Design review of a nanobody against a Streptomyces thioredoxin domain protein

The target is a thioredoxin domain-containing protein from Streptomyces, possibly one domain of a longer chain: MAVTPLTSLSAFEQAIAGGTPAVVGFCATWAGLCRAIGPVFERYSELPEFTETVGFYRVDIDEAAAVARRADVGPVPVFMAFREGTRIAESVAPDPGSLRELIAKVSTMGTP

The starting binder is a 112-residue nanobody: EVQLVESGGGLVQAGGSLRLSCVASGITISGLWMAWYRQPPGNERDWVATIYRDETFYADSVKGRFTVSRDNAKNTLYLQMNSLEPEDTATYYCWDHKHNIWGQGTLVTVSS

Predicted structure:
């Protein structure tokens, strides 16, 4: 499954509400680091060890400004993990290794 | 003082191969997050391939045809391009995450 774009506050709230961890990447098209990490995030979302244990989402902070405000997004890129509506992890401007570690860590939290 | 210099571009017939080089100076590239991008004439810059430590990532349009690698002893990043198509015509840039810098680009023209 590919990374799902979230374009409304209602979609965001629904994505983060469940017991399966949701990892949301916040980005903007004009940010060079977003261009660099985005493909990596997409590739990780397709790994078999994560596809059924983590939900993968992205938010364009200009397109969905209400979501960015709701999540209190500062500098981009930032990746936040949520479970049952609560932020459980965050990584600001990660390199590929740090991003994978975030995903791996939260992937163990959602399946008892 | 950190510089990236691409070379190896040129004119090649469809089905042919080229190897691009990106020589780094002022920085040691071992393990670094680096990437190749390309800008087709009159178009936006597109991501091609990424390398981080021993992980490699590829755009769908080049997967199976292109291989990114590096030679730490020569401080050089490579892009091996096989089975070239006219759509691969572009200026190719290498990118370094640590300093967020680009090279000058090397032009690849693939003729039918």
């Amino acid at each position: 499954m590919a990374v799902t774009p979230l374009t409304s506050l209602s979609a965001f709230e629904q994505a983060i509400a469940g017991g399966t961890p949701a990892v949301v990447g916040f980005c903007a098209t004009w940010a060079g680091l977003c261009r660099a990490i985005g493909p990596v995030f997409e590739r990780y979302s397709e790994l078999p060890e994560f596809t059924e244990t983590v939900g993968f989402y992205r938010v364009d902070i200009d397109e969905a400004a209400a979501v960015a405000r709701r999540a209190d997004v500062g500098p981009v890129p930032v990746f936040m993990a949520f479970r049952e509506g609560t932020r459980i992890a965050e990584s600001v401007a990660p390199d590929p290794g740090s991003l994978r570690e975030l995903i791996a860590k939260v992937s163990t939290m959602g399946t008892p | 003082e950190v510089q990236l210099v691409e070379s190896g571009g040129g004119l090649v017939q469809a089905g042919g191969s080229l190897r691009l080089s990106c020589v780094a100076s002022g920085i040691t590239i071992s393990g670094l997050w680096m990437a190749w991008y390309r800008q087709p004439p009159g178009n936006e810059r597109d991501w091609v391939a990424t390398i981080y430590r021993d992980e490699t990532f590829y755009a769908d349009s080049v997967k199976g045809r292109f291989t990114v690698s590096r030679d730490n002893a020569k401080n050089t990043l490579y892009l091996q391009m096989n089975s070239l198509e006219p759509e691969d015509t572009a200026t190719y840039y290498c990118w370094d995450h640590k300093h967020n810098i680009w090279g000058q680009g090397t032009l690849v023209t693939v003729s039918s």

The target site comprises a helical stretch from G32 to E46, loop residues P94 and D95, and another helix carrying P96, G97 and R100. Numbering runs sequentially along each chain and follows no antibody scheme. All structures and binding effects here are computed, and none is measured.

At the start, binder W33 in CDR1 lies against target A36, I37, D95 and P96. In CDR2, Y52 covers target D95, P96 and G97, E55 bonds to target Y44 and R100, and F57 rests on target V40 and R43. Framework W47 meets target P39, and W95 in CDR3 meets target L33 and A36. Each mutant is made from and compared with the incumbent, the best design so far.

Y52T in CDR2 weakens predicted binding. The tyrosine lies along target D95, P96 and G97, whereas the mutant cannot be placed reliably on the target. A short, beta-branched side chain may fit this turn poorly.

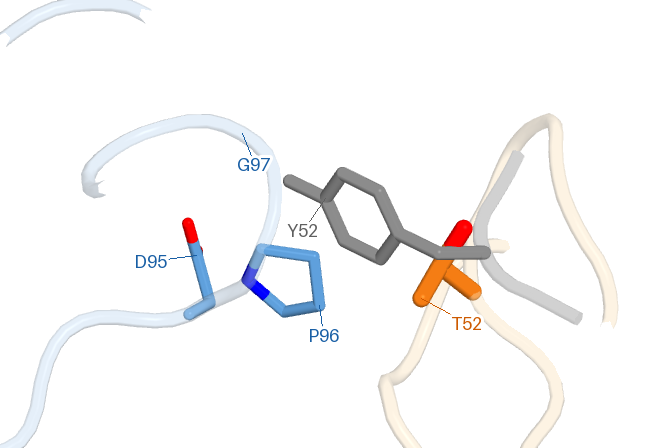
Y52T beside target D95, P96 and G97, with the old side chain gray, the new one orange and target residues blue. The close-ups each come from a single predicted structure, whose polar contacts are dashed; the discussion ignores those that don't recur across predictions.

T50D, also in CDR2, is expected to hurt. The threonine has no consistent target contact, and the mutant's binding position is uncertain, so contacts do not explain the loss. A charge near nonpolar target A36 and V40 may be costly to bury.

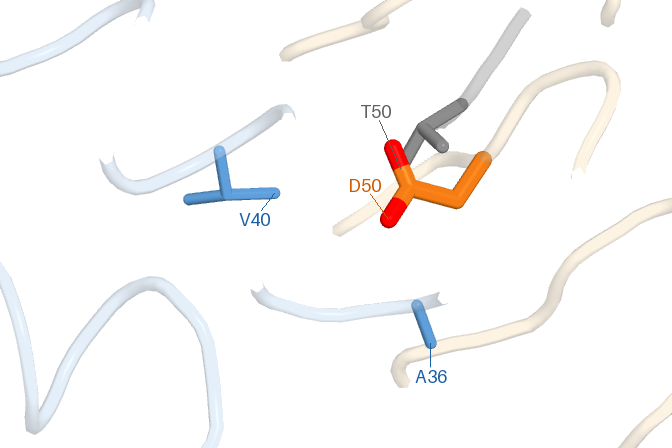
T50D near target A36 and V40.

W33L in CDR1 brings a predicted loss. Tryptophan bridges target A36 and I37 on one side and D95 and P96 on the other, and with leucine no dependable complex emerges. Leucine is probably too small to span that surface.

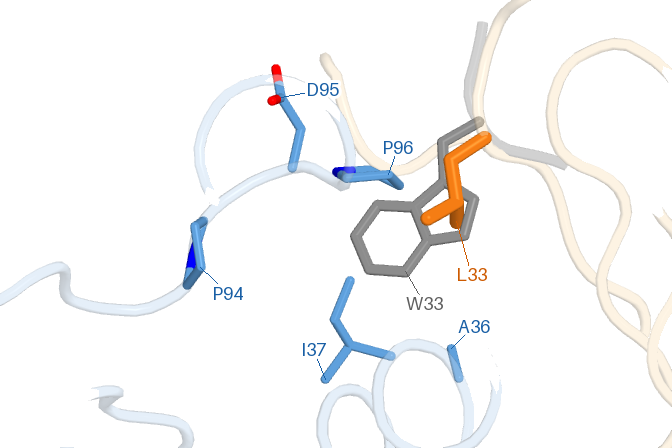
W33L with target A36, I37, P94, D95 and P96.

With Y52F+A59M in CDR2, predicted binding is stronger, and this mutant becomes the incumbent. Phenylalanine keeps the tyrosine's contacts with target D95, P96 and G97 without the hydroxyl, while neither residue at binder position 59 steadily touches the target. Binder W33 adds contact with target L33, binder W47 reaches target A36, and binder D46 forms a salt bridge with target R35. Neither replacement can be credited alone.

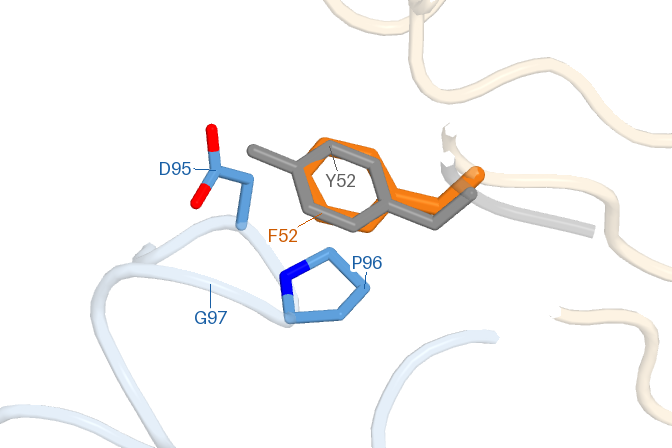
Y52F against target D95, P96 and G97.

H97V in CDR3 gives a large predicted gain and is carried forward. Histidine touches target L33, whereas valine sits against target A36. Binder framework Y37 moves its hydrogen bond from the backbone of target G32 to that of R35, and also leans against R35. Binder W33 loses target L33, and binder D46 loses its salt bridge. The compact, nonpolar valine seems to suit the small alanine and let the helix seat differently.

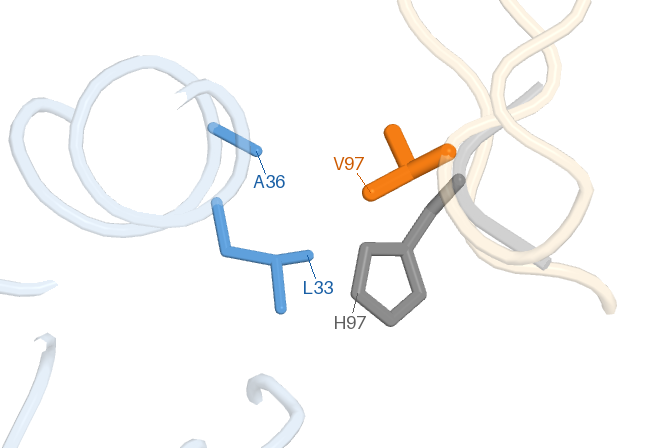
H97V near target L33 and A36, with the old binder laid onto the new pose.

W95M+V97I in CDR3 makes predicted binding much weaker. The incumbent's W95 lies against target R35 and A36, but methionine finds no lasting contact, and isoleucine meets target L33 instead of A36. Binder Y37 returns to the target G32 backbone and binder D46 regains its salt bridge. This suggests a return to the earlier seating, which either replacement could cause.

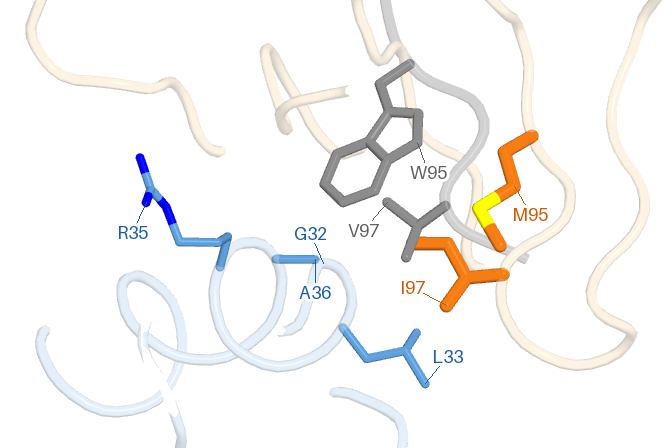
W95M+V97I with target G32, L33, R35 and A36.

F52W is expected to hurt badly. Tryptophan retains target D95 and P96 and adds G97, which phenylalanine does not reach in this incumbent. Elsewhere, binder W95 touches target G32, and binder K63 comes close to the likewise positive target R43. The local contacts do not explain the loss, though the larger ring may shift the binder unfavorably.

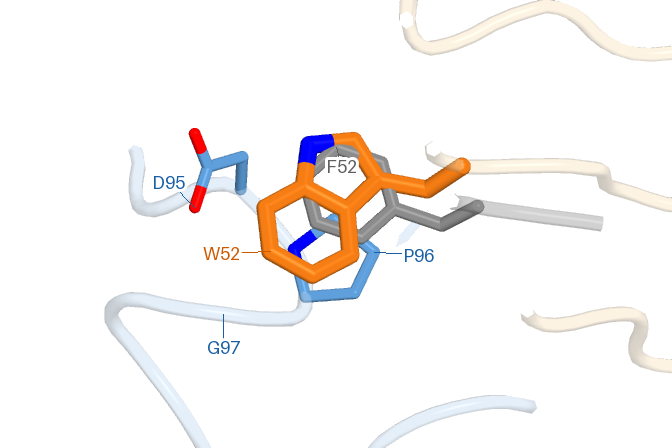
F52W beside target D95, P96 and G97.

E55R+F57Y in CDR2 produces a large predicted loss. Glutamate's hydrogen bond to target Y44 and salt bridge with target R100 disappear, and arginine only grazes target G97. Tyrosine keeps target V40 and R43 but trades Y44 for P96, and the backbone of binder Y58 loses a hydrogen bond to target R43. Reversing the charge opposite target R100 is a plausible cause, although the pair does not isolate it.

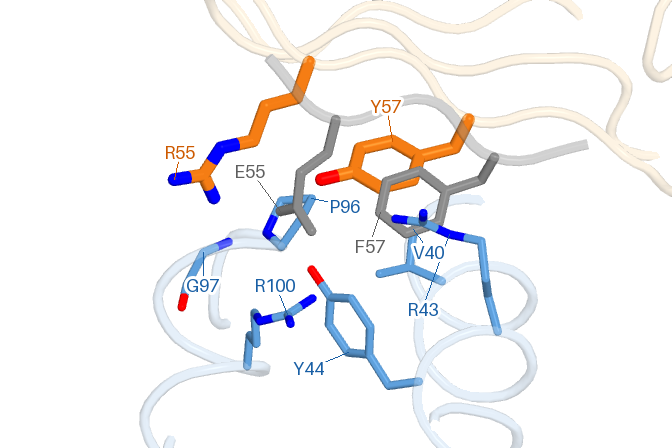
E55R+F57Y among target V40, R43, Y44, P96, G97 and R100.

For W33A+F57W, predicted binding is far weaker. Alanine removes the ring spanning target A36, I37, D95 and P96, while tryptophan adds bulk where phenylalanine meets target V40, R43 and Y44. The modelled complex is too uncertain to show new contacts, and either change could contribute.

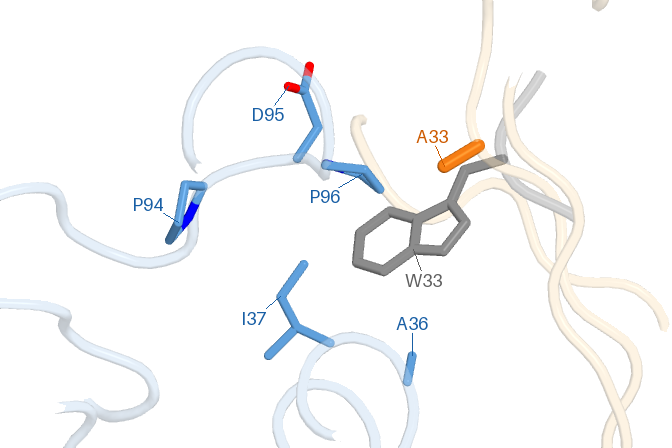
W33A with target A36, I37, P94, D95 and P96.

F57L is expected to help, and the mutant takes over as incumbent. Leucine touches the same target residues as phenylalanine, V40, R43 and Y44. Binder T50 now reaches target V40, while binder Y58 gives up its backbone hydrogen bond to target R43. A smaller hydrophobic side chain may let CDR2 settle more closely around target V40.

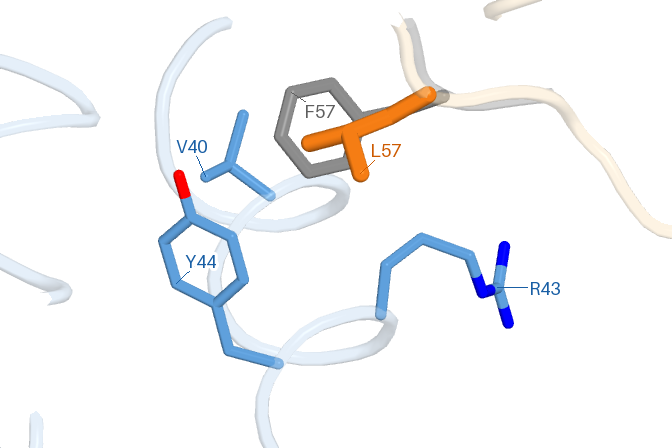
F57L against target V40, R43 and Y44.

F52N leaves predicted binding about level, so the incumbent keeps phenylalanine. Asparagine touches only target P96, where the ring also covers D95 and G97. An aromatic residue is evidently not required here, and a small amide may be comfortable at this partly polar turn.

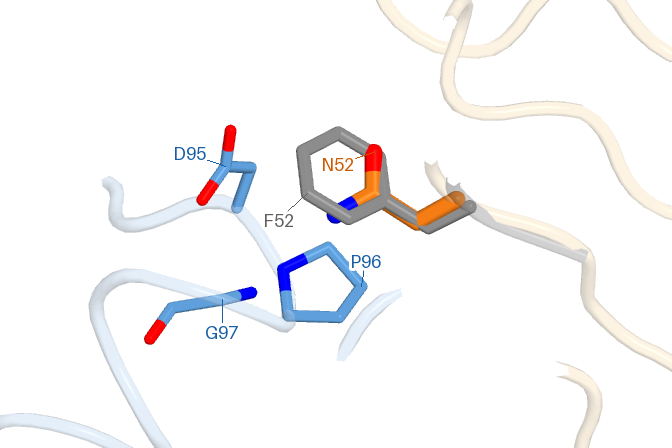
F52N near target D95, P96 and G97.

V97A causes a large predicted loss. Valine's contact with target A36 gives way to a faint touch on target L33. Binder W95 also leaves target R35 and picks up L33, and the return of binder Y58's hydrogen bond to target R43 does not compensate. Alanine seems too small to support the seating that valine provides.

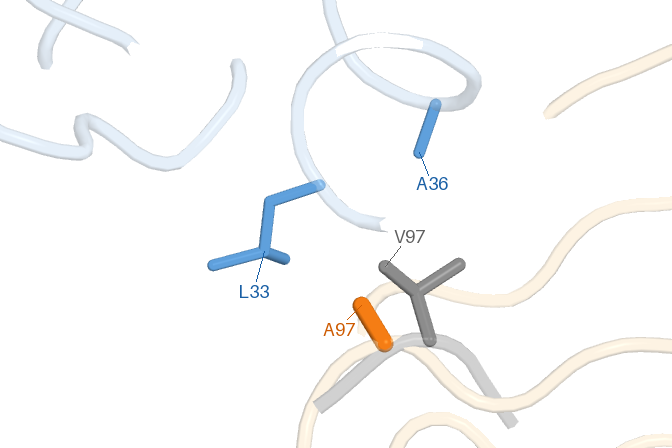
V97A beside target L33 and A36.

E55M sharply weakens predicted binding. Methionine makes nonpolar contact with target V40, Y44 and P96, but forfeits the hydrogen bond to Y44 and the salt bridge with R100. Binder W47, T50 and L57 also lose target R43, V40 and Y44, respectively. This single replacement suggests that hydrophobic contact cannot stand in for the carboxylate's polar bonds.

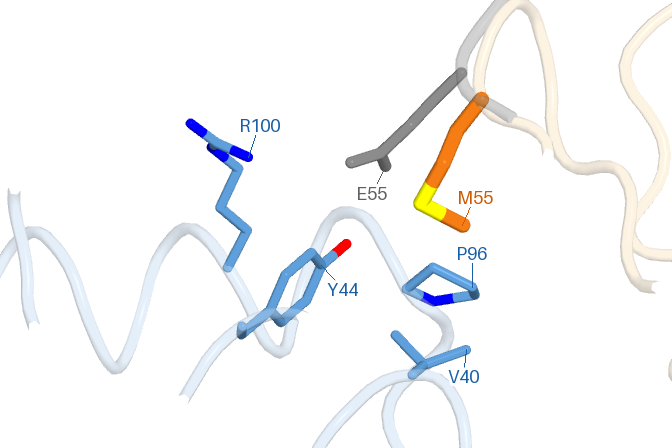
E55M with target V40, Y44, P96 and R100.

With F52V, predicted binding is weaker. Valine keeps target P96 and loses D95 and G97. Asparagine does the same without a penalty, so contacts alone do not account for the result. Valine shares beta branching with the earlier threonine, which points tentatively to shape.

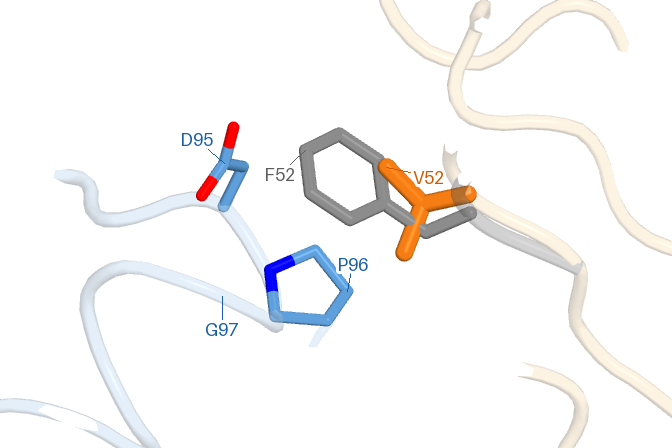
F52V against target D95, P96 and G97.

L57H is a predicted loss. Histidine stays against target R43 and Y44 but leaves V40. Binder E55 loses its salt bridge with target R100 and binder F52 loses target G97, although binder Y58 regains its backbone hydrogen bond. A polar ring is probably a poorer partner than leucine for the target's valine.

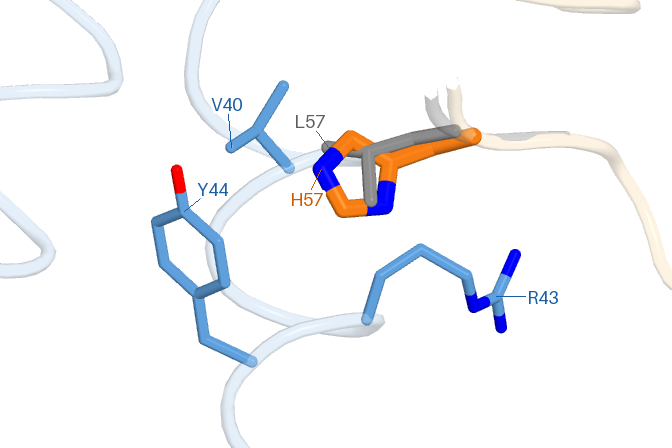
L57H near target V40, R43 and Y44.

F52L+V97T is expected to hurt greatly. In the incumbent these positions cover target D95, P96 and G97 and target A36, respectively, but the mutant has no trustworthy placement. Threonine puts a hydroxyl where valine has a methyl, which may suit target A36 poorly, though its effect cannot be separated from leucine's.

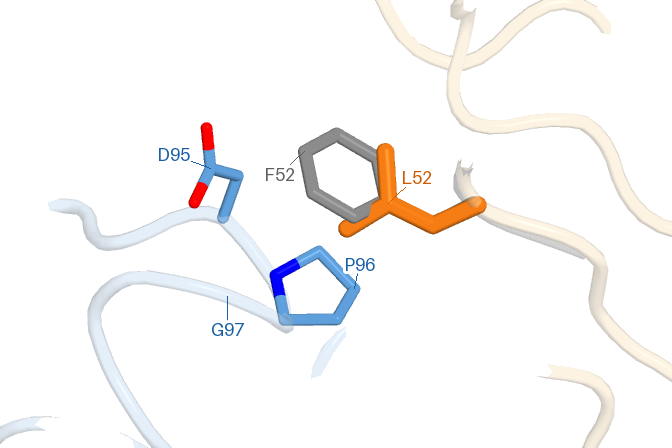
F52L beside target D95, P96 and G97, with the mutant laid onto the earlier design's pose.

F52E+W95Y lowers predicted binding. Glutamate keeps contact with target D95 and P96 and accepts a hydrogen bond from the target G97 backbone, but it brings a negative charge close to D95. Tyrosine merely brushes target G32 where tryptophan covers R35 and A36, and binder Y37 no longer leans on target R35. Charge repulsion and lost helix contact could both contribute.

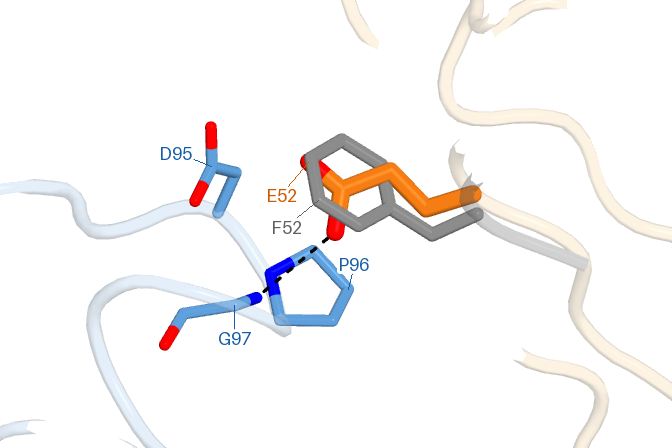
F52E with target D95, P96 and G97.

W33V leads to a large predicted loss. Tryptophan reaches target L33, A36, I37, D95 and P96 in the incumbent, while with valine the binding position is unresolved. As with leucine, the likely problem is that a smaller side chain cannot replace the broad indole ring.

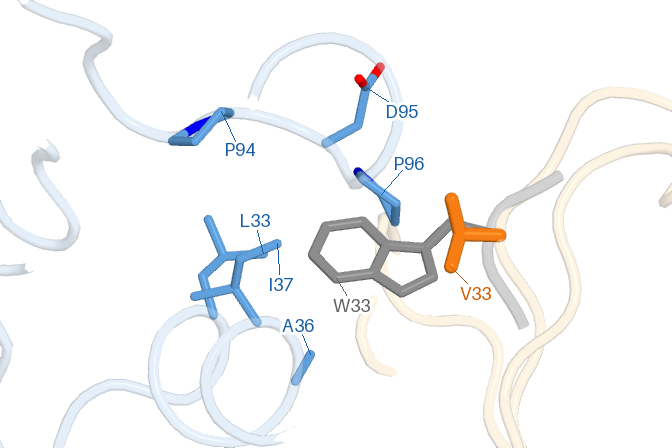
W33V among target L33, A36, I37, P94, D95 and P96, with the mutant laid onto the earlier design's pose.

The best design overall is Y52F+F57L+A59M+H97V, with a confidently modelled interface and much stronger predicted binding than the start: EVQLVESGGGLVQAGGSLRLSCVASGITISGLWMAWYRQPPGNERDWVATIFRDETLYMDSVKGRFTVSRDNAKNTLYLQMNSLEPEDTATYYCWDVKHNIWGQGTLVTVSS

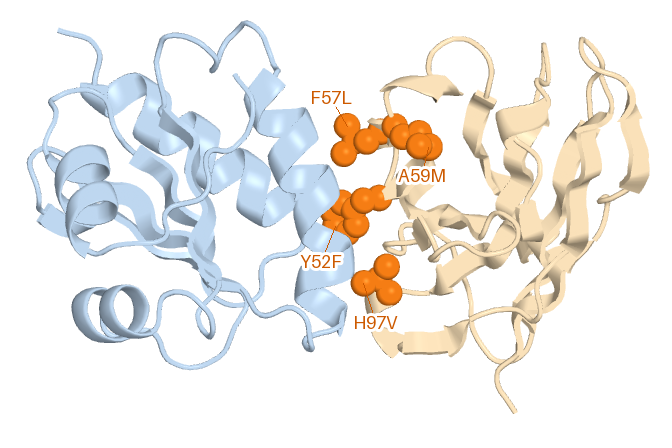
The whole final complex, with the target pale blue, the binder pale orange and side chains that differ from the start as orange spheres.

Against this target, the predictions favor a largely nonpolar face joined to a specific polar anchor. Binder position 33 calls for tryptophan, bridging target L33, A36 and I37 to D95 and P96. Position 55 calls for glutamate, bonded to target Y44 and R100. Valine at binder 97 against target A36 and leucine at binder 57 against target V40, R43 and Y44 each bring a predicted gain alone. Binder W95 beside target R35 and A36 is worth keeping, though it is only ever replaced alongside another residue. Framework Y37 and W47 also line the target helix, but neither is tested. Binder position 52 does about equally well with phenylalanine or asparagine, and the contribution of binder M59 is unknown.

The predictions argue against shrinking binder residues 33 or 97, removing the acid at 55, placing aspartate at 50 or histidine at 57, and putting threonine, valine or tryptophan at 52. They favor side chains whose size, shape and charge match the local surface over those that simply touch more of it.